The target is hepatic lectin-like isoform X2 from Pomacea canaliculata.

Target sequence: MRSAFRLTVTLATVMMFMLMFEQDVDARCDYTWESFGRHCYKYFEKTVTHLAAQTTCKHQRSYLVEISSEEENSYIRDFLQKKGVESVHMGITDIHYEGHWAYITTWTRVKYTHWYPGEPNNLGEEDCAVIEKNGHWNDISCISNYPFICEK

Starting minibinder: MKSKFDKALKDLMKKLRNIHEEAFTSDDLEGLEKRLSKIFKDIMKEYKKYKDTLNEEEKKRMFKVFYLHYSAADVIETKMEALQ

Folding the sequences together gives this model.
């Protein structure tokens, strides 16, 4: 008991120093998360609605992947191709104002896009989006079931 | 048919969009949370009344109402946590 307690306290102290002084400066991804750029990504193969995907990512202290550059888009595209995954939910929506796509974390306007030609068409109730294996985006119903990627 | 249901959902969506927009600038987050809680009761009233008779288009509209509620709640909660 005492030996295990002293080892536990010593390990916690070392981890506290590493978290406070080194890990805050040199952040790294959690065990099951993949690193790209300054972010960490985790794939979830369970197919769910957009809202369920959002909730799952929030429980992971993360958010649905928000693609804001060509470099990030290519990374996600290559990931989908390597895994044989057809599409994943993205962290954007125009559910509040049709045709006005916003990031669900900040509700600011999406600037970088990679839609299929002719998409989004601003018709119907397709207020959510997926990125497909070829790297292009498609608008979809928010209740459609897709796997997803969390980002943090 | 369900013309009263469709009108009720439209009114609920408008209220939810307003709260979401107010949440970015308001300093009365508790007041917004109380309004959102009252709206959730109205959402559940419509859901319970019609849930066994919804067609696919009505299901999509009902989910849109729940989505709008979640997004408003999330903005409010995020701001409240940031103030702590």
């Amino acid at each position: 008991m005492r030996s295990a307690f002293r080892l536990t306290v010593t390990l916690a102290t070392v981890m506290m120093f590493m978290l406070m002084f080194e890990q805050d400066v040199d952040a790294r991804c959690d065990y099951t998360w993949e690193s790209f750029g300054r972010h960490c990504y985790k794939y979830f193969e369970k197919t769910v609605t957009h809202l369920a995907a959002q909730t799952t990512c929030k429980h992971q202290r993360s958010y649905l992947v928000e693609i804001s550059s060509e470099e990030e888009n290519s990374y996600i595209r290559d990931f989908l191709q390597k895994k044989g995954v057809e599409s994943v939910h993205m962290g954007i929506t125009d559910i509040h104002y049709e045709g006005h796509w916003a990031y669900i974390t900040t509700w600011t306007r999406v600037k970088y896009t990679h839609w299929y030609p002719g998409e989004p068409n601003n018709l119907g109730e397709e207020d959510c989006a997926v990125i497909e294996k070829n790297g292009h985006w498609n608008d979809i119903s928010c209740i459609s079931n897709y796997p997803f990627i969390c980002e943090k | 048919m369900k013309s009263k249901f469709d009108k009720a959902l439209k009114d609920l969506m408008k209220k939810l969009r307003n709260i979401h927009e107010e949440a970015f600038t308001s300093d009365d987050l508790e007041g917004l949370e109380k309004r959102l809680s009252k709206i959730f009761k109205d959402i559940m009233k419509e859901y319970k009344k019609y849930k066994d008779t919804l067609n696919e288009e009505e299901k999509k509209r009902m989910f849109k109402v729940f989505y709008l509620h979640y997004s408003a709640a999330d903005v409010i909660e995020t701001k409240m946590e940031a103030l702590q």

The structures here are computed, so every effect on binding is a prediction rather than a measurement.

## Mutant 1

The binder's swaps are R to M at position 17, H to N at 20, L to T at 68 and Y to K at 70. R17 and L68 touch target I95 and H96, H20 meets target H96 and W107, and Y70 meets target L51. Is affinity likely to rise or fall?

Prediction: Likely to fall sharply. No reliable bound position emerges. Disturbing several contacts around target H96 may be responsible, but no single swap can be blamed. The starting design remains the parent, the best design so far.

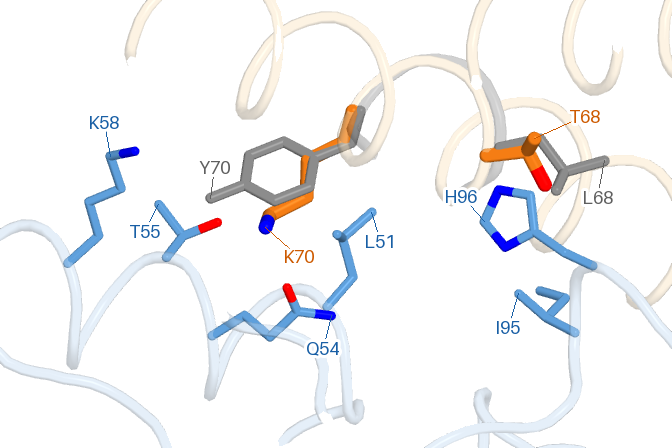
Y to K at 70 and L to T at 68, overlaid on the parent's pose, with old side chains gray, new ones orange and target residues, including L51, I95 and H96, blue. In every panel, a dashed line is a polar contact in that particular model; only those that persist from model to model count as bonds in the text.

## Mutant 2

Binder E21 hydrogen-bonds to target Y97, and V75 grazes target W107. Do E to K at position 21 and V to I at 75 strengthen or weaken the grip?

Prediction: They weaken it. I75 rests against target W107, while K21 touches Y97 without the hydrogen bond. That loss may outweigh the added packing.

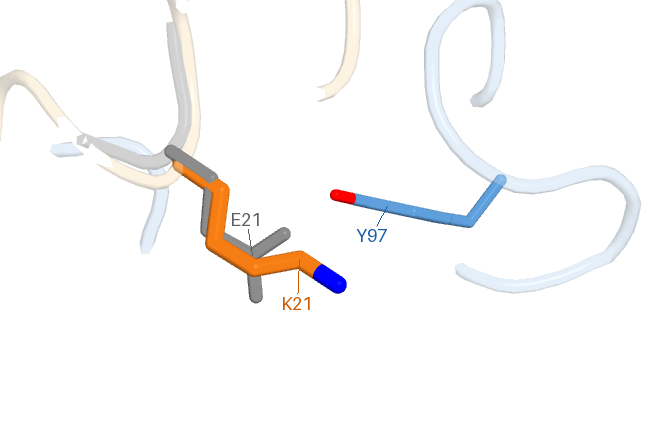
E to K at 21, beside target Y97.

## Mutant 3

Binder K60 skims target S141 and I143. Y67 hydrogen-bonds to target H50 and Q54 and lies against L51, I95 and C142. Is binding better or worse with K to Q at position 60 and Y to E at 67?

Prediction: Much worse, with no dependable placement. A charge beside the target's nonpolar L51 and I95 could be costly, though neither swap is tested alone.

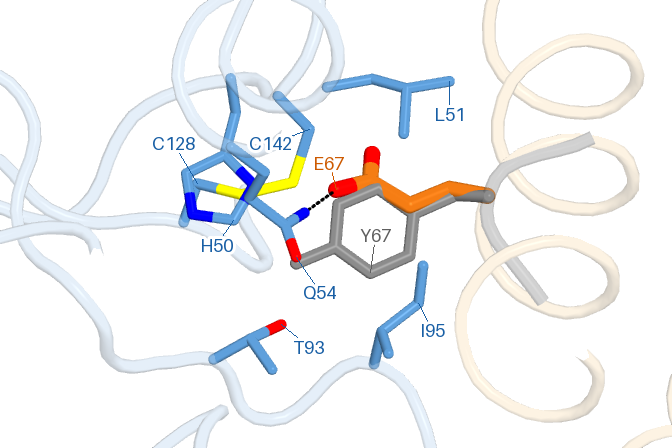
Y to E at 67, near target H50, L51, Q54 and I95.

## Mutant 4

Binder H20, in the first helix, sits against target H96 and W107. Does H to F at position 20 gain or lose affinity?

Prediction: A likely gain, and this mutant becomes the parent. F20 keeps both partners, and binder V75 now packs against W107 too. A less polar ring probably suits this aromatic patch better.

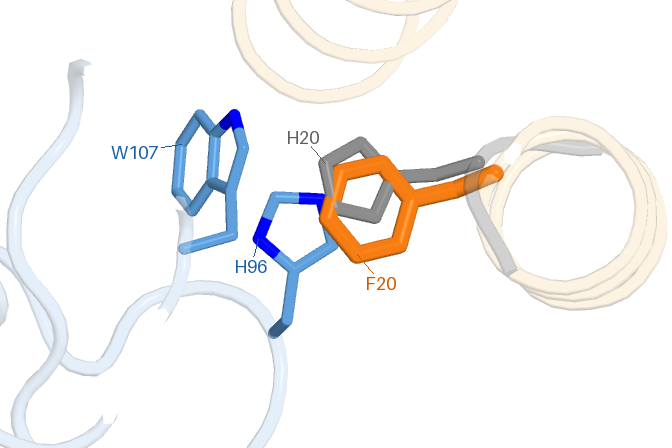
H to F at 20, with target H96 and W107.

## Mutant 5

In this parent, K60 leans on target E125 and I143. Does K to V at position 60 tighten or loosen the grip?

Prediction: Neither, and the parent stays. Valine reaches the same residues, suggesting that lysine's charge adds little here. Binder V75 loses its contact with target W107.

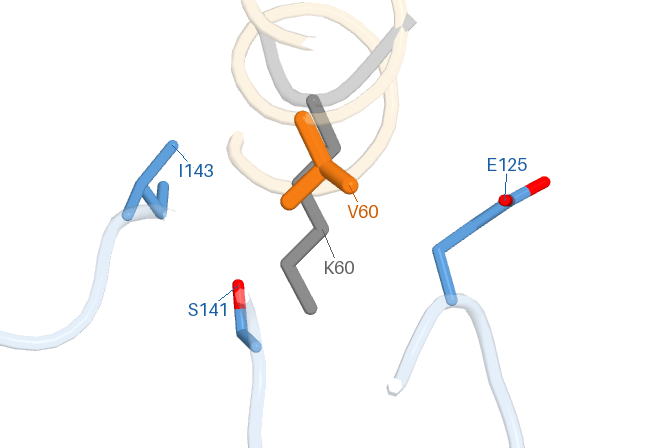
K to V at 60, near target E125, S141 and I143.

## Mutant 6

Binder F20 covers target H96 and W107, while F63 touches target T49, L51, C142 and I143. With F to G at position 20 and F to Y at 63, does the mutant bind better or worse than the parent?

Prediction: Far worse, with no trustworthy bound arrangement. Glycine removes the ring and tends to destabilize helices, a plausible cause, though the tyrosine may contribute.

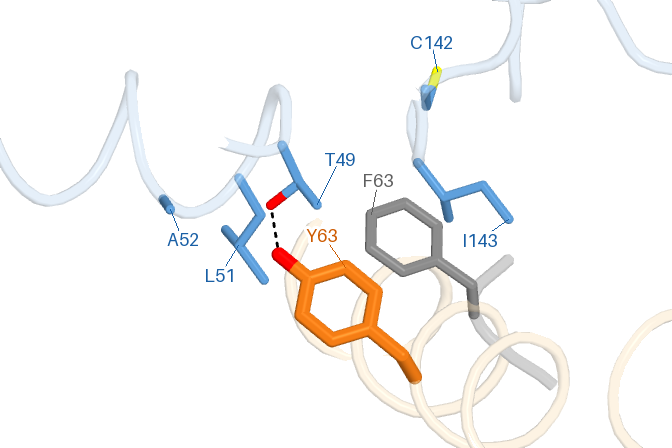
F to Y at 63, near target T49, L51 and I143.

## Mutant 7

This mutant combines R to S at position 17, F to Q at 20, F to L at 63 and Y to N at 67. The old residues at 17 and 20 meet target H96, and those at 63 and 67 share target L51. Should affinity rise or fall?

Prediction: It should fall steeply. The binder's placement is uncertain, perhaps because side chains shrink on both contacting helices at once.

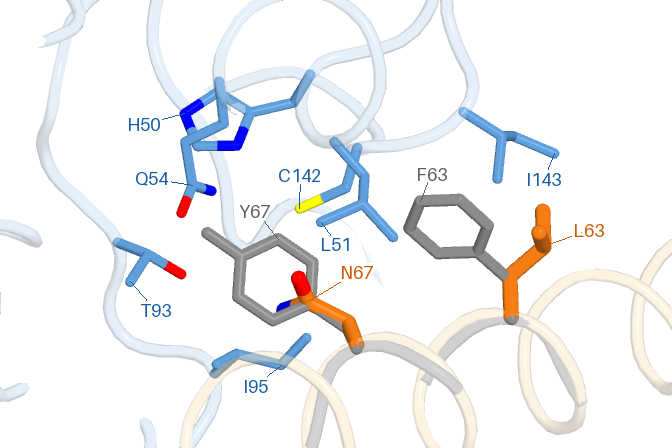
Y to N at 67 and F to L at 63, overlaid on the parent's pose near target L51, Q54 and I143.

## Mutant 8

Binder F20 meets target H96 and W107, and Y67 hydrogen-bonds to target H50 and Q54. Do F to I at position 20 and Y to R at 67 strengthen or weaken the grip?

Prediction: They weaken it greatly. No convincing complex forms in the model. Lost ring packing, a new charge near nonpolar target residues, or both could explain it.

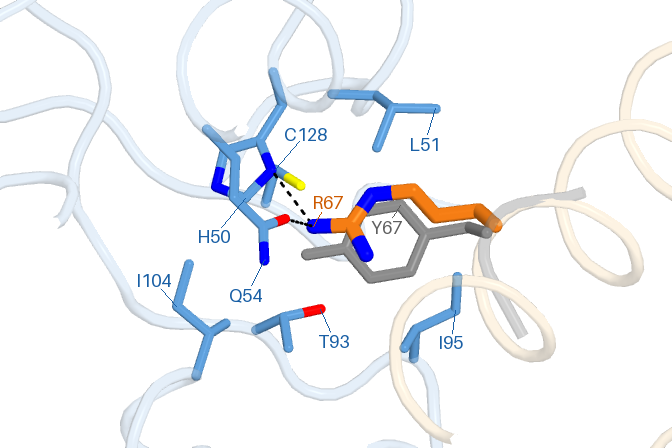
Y to R at 67, near target H50, L51, Q54 and I95.

## Mutant 9

Binder F63, in the third helix, spans target T49, L51, C142 and I143. Is binding better or worse with only F to L at position 63?

Prediction: Worse. Leucine retains just I143, and binder R17 loses its hydrogen bond to the backbone of target H96. Leucine seems to give up contacts without offering anything in return.

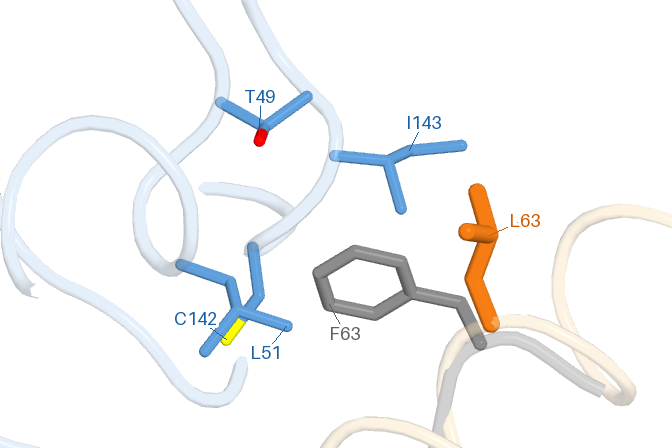
F to L at 63, with target T49, L51, C142 and I143.

## Mutant 10

Binder E57 has no steady partner, while F63 covers the patch around target I143. Do E to R at position 57 and F to V at 63 gain or lose affinity?

Prediction: A likely loss. R57 finds no lasting contact, and V63 touches only I143. The resemblance to leucine points to position 63 as the cause.

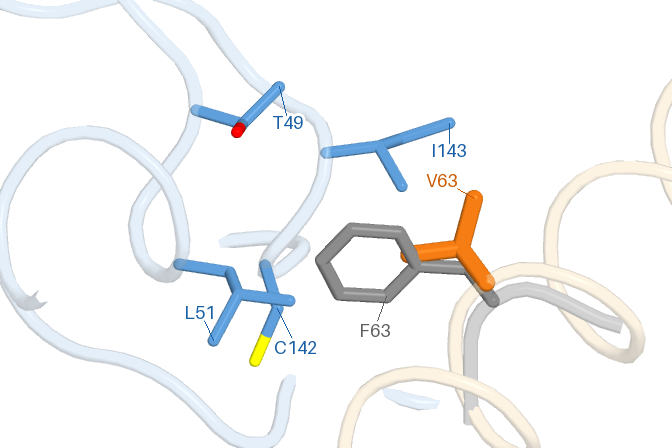
F to V at 63, with target T49, L51, C142 and I143.

## Mutant 11

Binder K60 touches target E125 and shares target I143 with F63. What happens to the grip with K to V at position 60 and F to D at 63?

Prediction: It strengthens, and both swaps pass into the parent. Each new residue touches I143. Binder Y67 gains target T93, while R17 loses its bond to target H96.

These contacts do not explain the gain. Valine at 60 is neutral alone, which suggests that aspartate, or the pairing, matters.

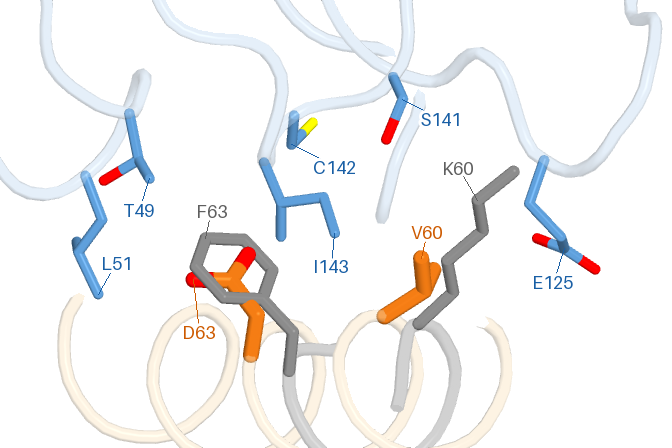
F to D at 63 and K to V at 60, near target L51, E125 and I143.

## Mutant 12

Binder S71 hydrogen-bonds to target H96 and nestles against W107. With S to H at position 71, does the mutant hold the target better or worse than the parent does?

Prediction: Much worse. H71 bonds to target Q54 and touches I104 and W107. Binder Y67 gains target C128 and C142 but loses its bond to Q54, and binder E21 loses its bond to target Y97. The larger side chain may push the interface out of register.

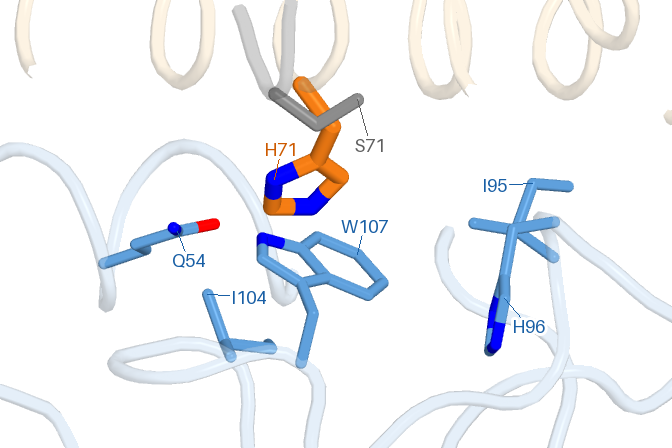
S to H at 71, among target Q54, H96, I104 and W107.

## Mutant 13

Binder L68 rests on target H96. Is L to M at position 68 likely to raise or lower affinity?

Prediction: Neither; affinity probably holds, and the parent stays. Methionine keeps the contact, apparently a comparable nonpolar filler. Binder R17 regains its bond to the target's H96 backbone.

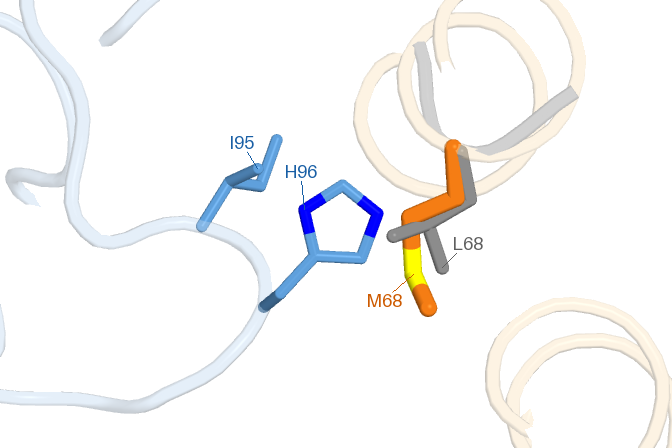
L to M at 68, beside target I95 and H96.

## Mutant 14

Does replacing the same leucine against target H96, now with L to Y at position 68, strengthen or weaken the grip?

Prediction: The grip is essentially unchanged, so the swap is dropped. Tyrosine touches target I95 and H96 and hydrogen-bonds to the I95 backbone, but binder K64 loses its salt bridge to target D127. The changes may cancel.

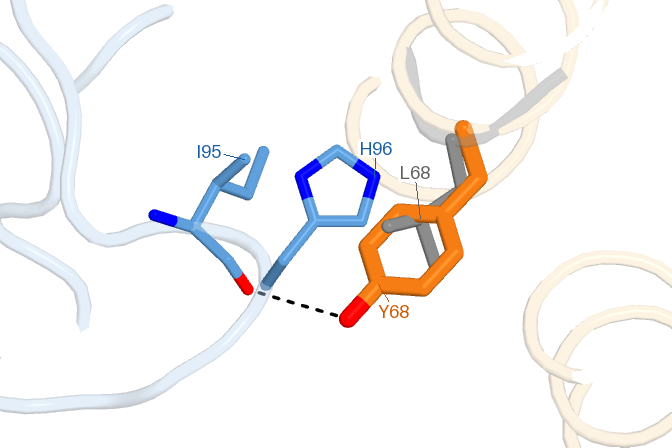
L to Y at 68, beside target I95 and H96.

## Mutant 15

Binder D11, in the first helix, makes no steady target contact. Is binding better or worse after D to K at position 11?

Prediction: About equal, and the parent stays. Lysine also lacks a partner, so the charge reversal is probably too distant to matter.

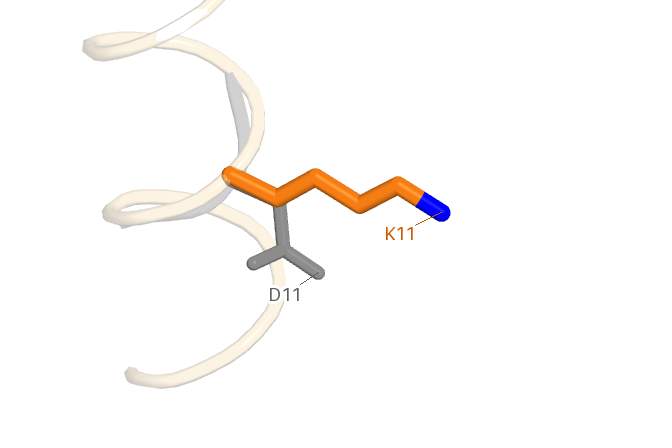
D to K at 11, with no target residue close enough to draw.

## Mutant 16

The swaps are E to D at position 21, Y to S at 67, L to M at 68 and K to R at 79. Binder E21 bonds to target Y97, Y67 bonds to target H50 and Q54, L68 touches target H96, and K79 has no steady partner. Is affinity likely to rise or fall?

Prediction: Likely to rise, and all four swaps enter the parent. D21 and M68 keep the old contacts, R79 stays unpartnered, and S67 only brushes target L51 and I95. Binder R17 bonds to the target's H96 backbone and touches Y97, while binder S71 loses its bond to H96.

Shorter side chains may let the helices settle differently, but the contacts give no clear explanation, and no single swap earns the credit.

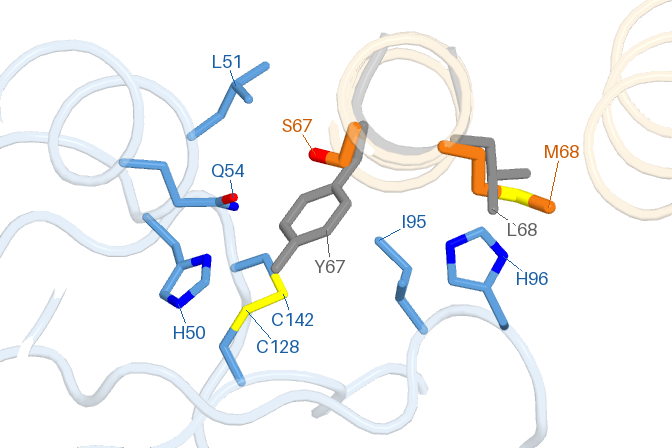
Y to S at 67 and L to M at 68, near target L51, Q54, I95 and H96.

## Mutant 17

Binder F20 still lies against target H96 and W107. Does F to H at position 20 tighten or loosen this parent's grip?

Prediction: It loosens it. Histidine keeps both partners, binder M68 gains target I95, and S71 recovers its bond to target H96. As in mutant 4, the ring's nonpolar character seems to be what counts.

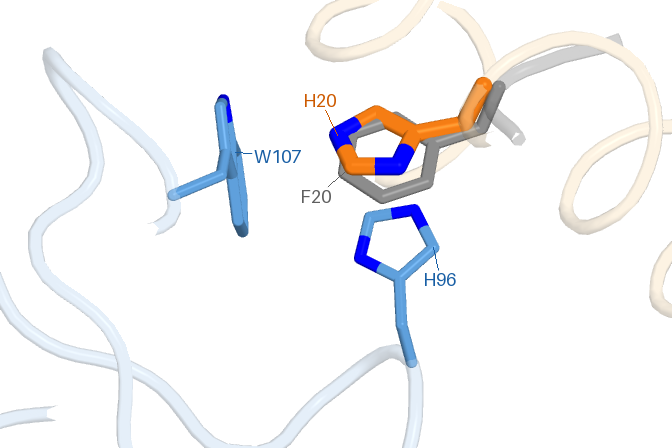
F to H at 20, with target H96 and W107.

## What the predictions favor

Mutant 16 is the best overall, with predicted binding far better than the start.

Final sequence: MKSKFDKALKDLMKKLRNIFDEAFTSDDLEGLEKRLSKIFKDIMKEYKKYKDTLNEEEKVRMDKVFSMHYSAADVIETRMEALQ

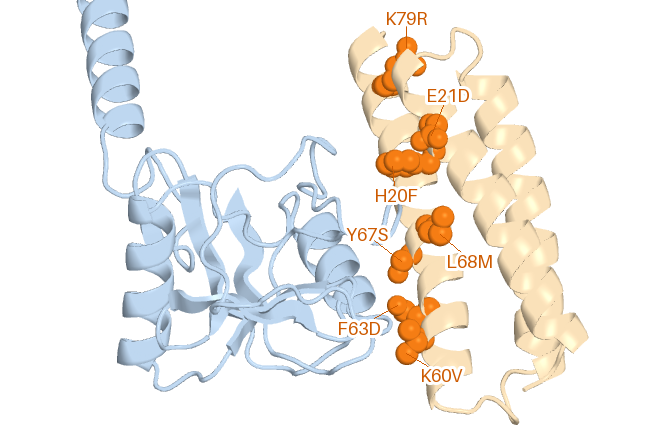
The final complex, with the target pale blue, the binder pale orange and side chains that differ from the start as orange spheres.

On the binder's first helix, the predictions favor phenylalanine over histidine at 20, against target H96 and W107. They also favor keeping an acidic residue at 21 to hydrogen-bond with target Y97. Alongside these, binder R17 bonds to the target's H96 backbone and F24 rests on target W107.

On the third helix, they favor a small residue at 71 and valine at 60 paired with aspartate at 63, beside target I143. Position 68 accepts leucine, methionine or tyrosine. Binder K64 and D74 form salt bridges to target D127 and K58, and binder Y70 covers target L51 and Q54, though none of these is tested alone.

The swaps to avoid are histidine at 71 and leucine, or probably valine, at 63. At 67, serine is accepted in combination, whereas glutamate, arginine and asparagine appear only in multiple-swap mutants predicted to bind far worse.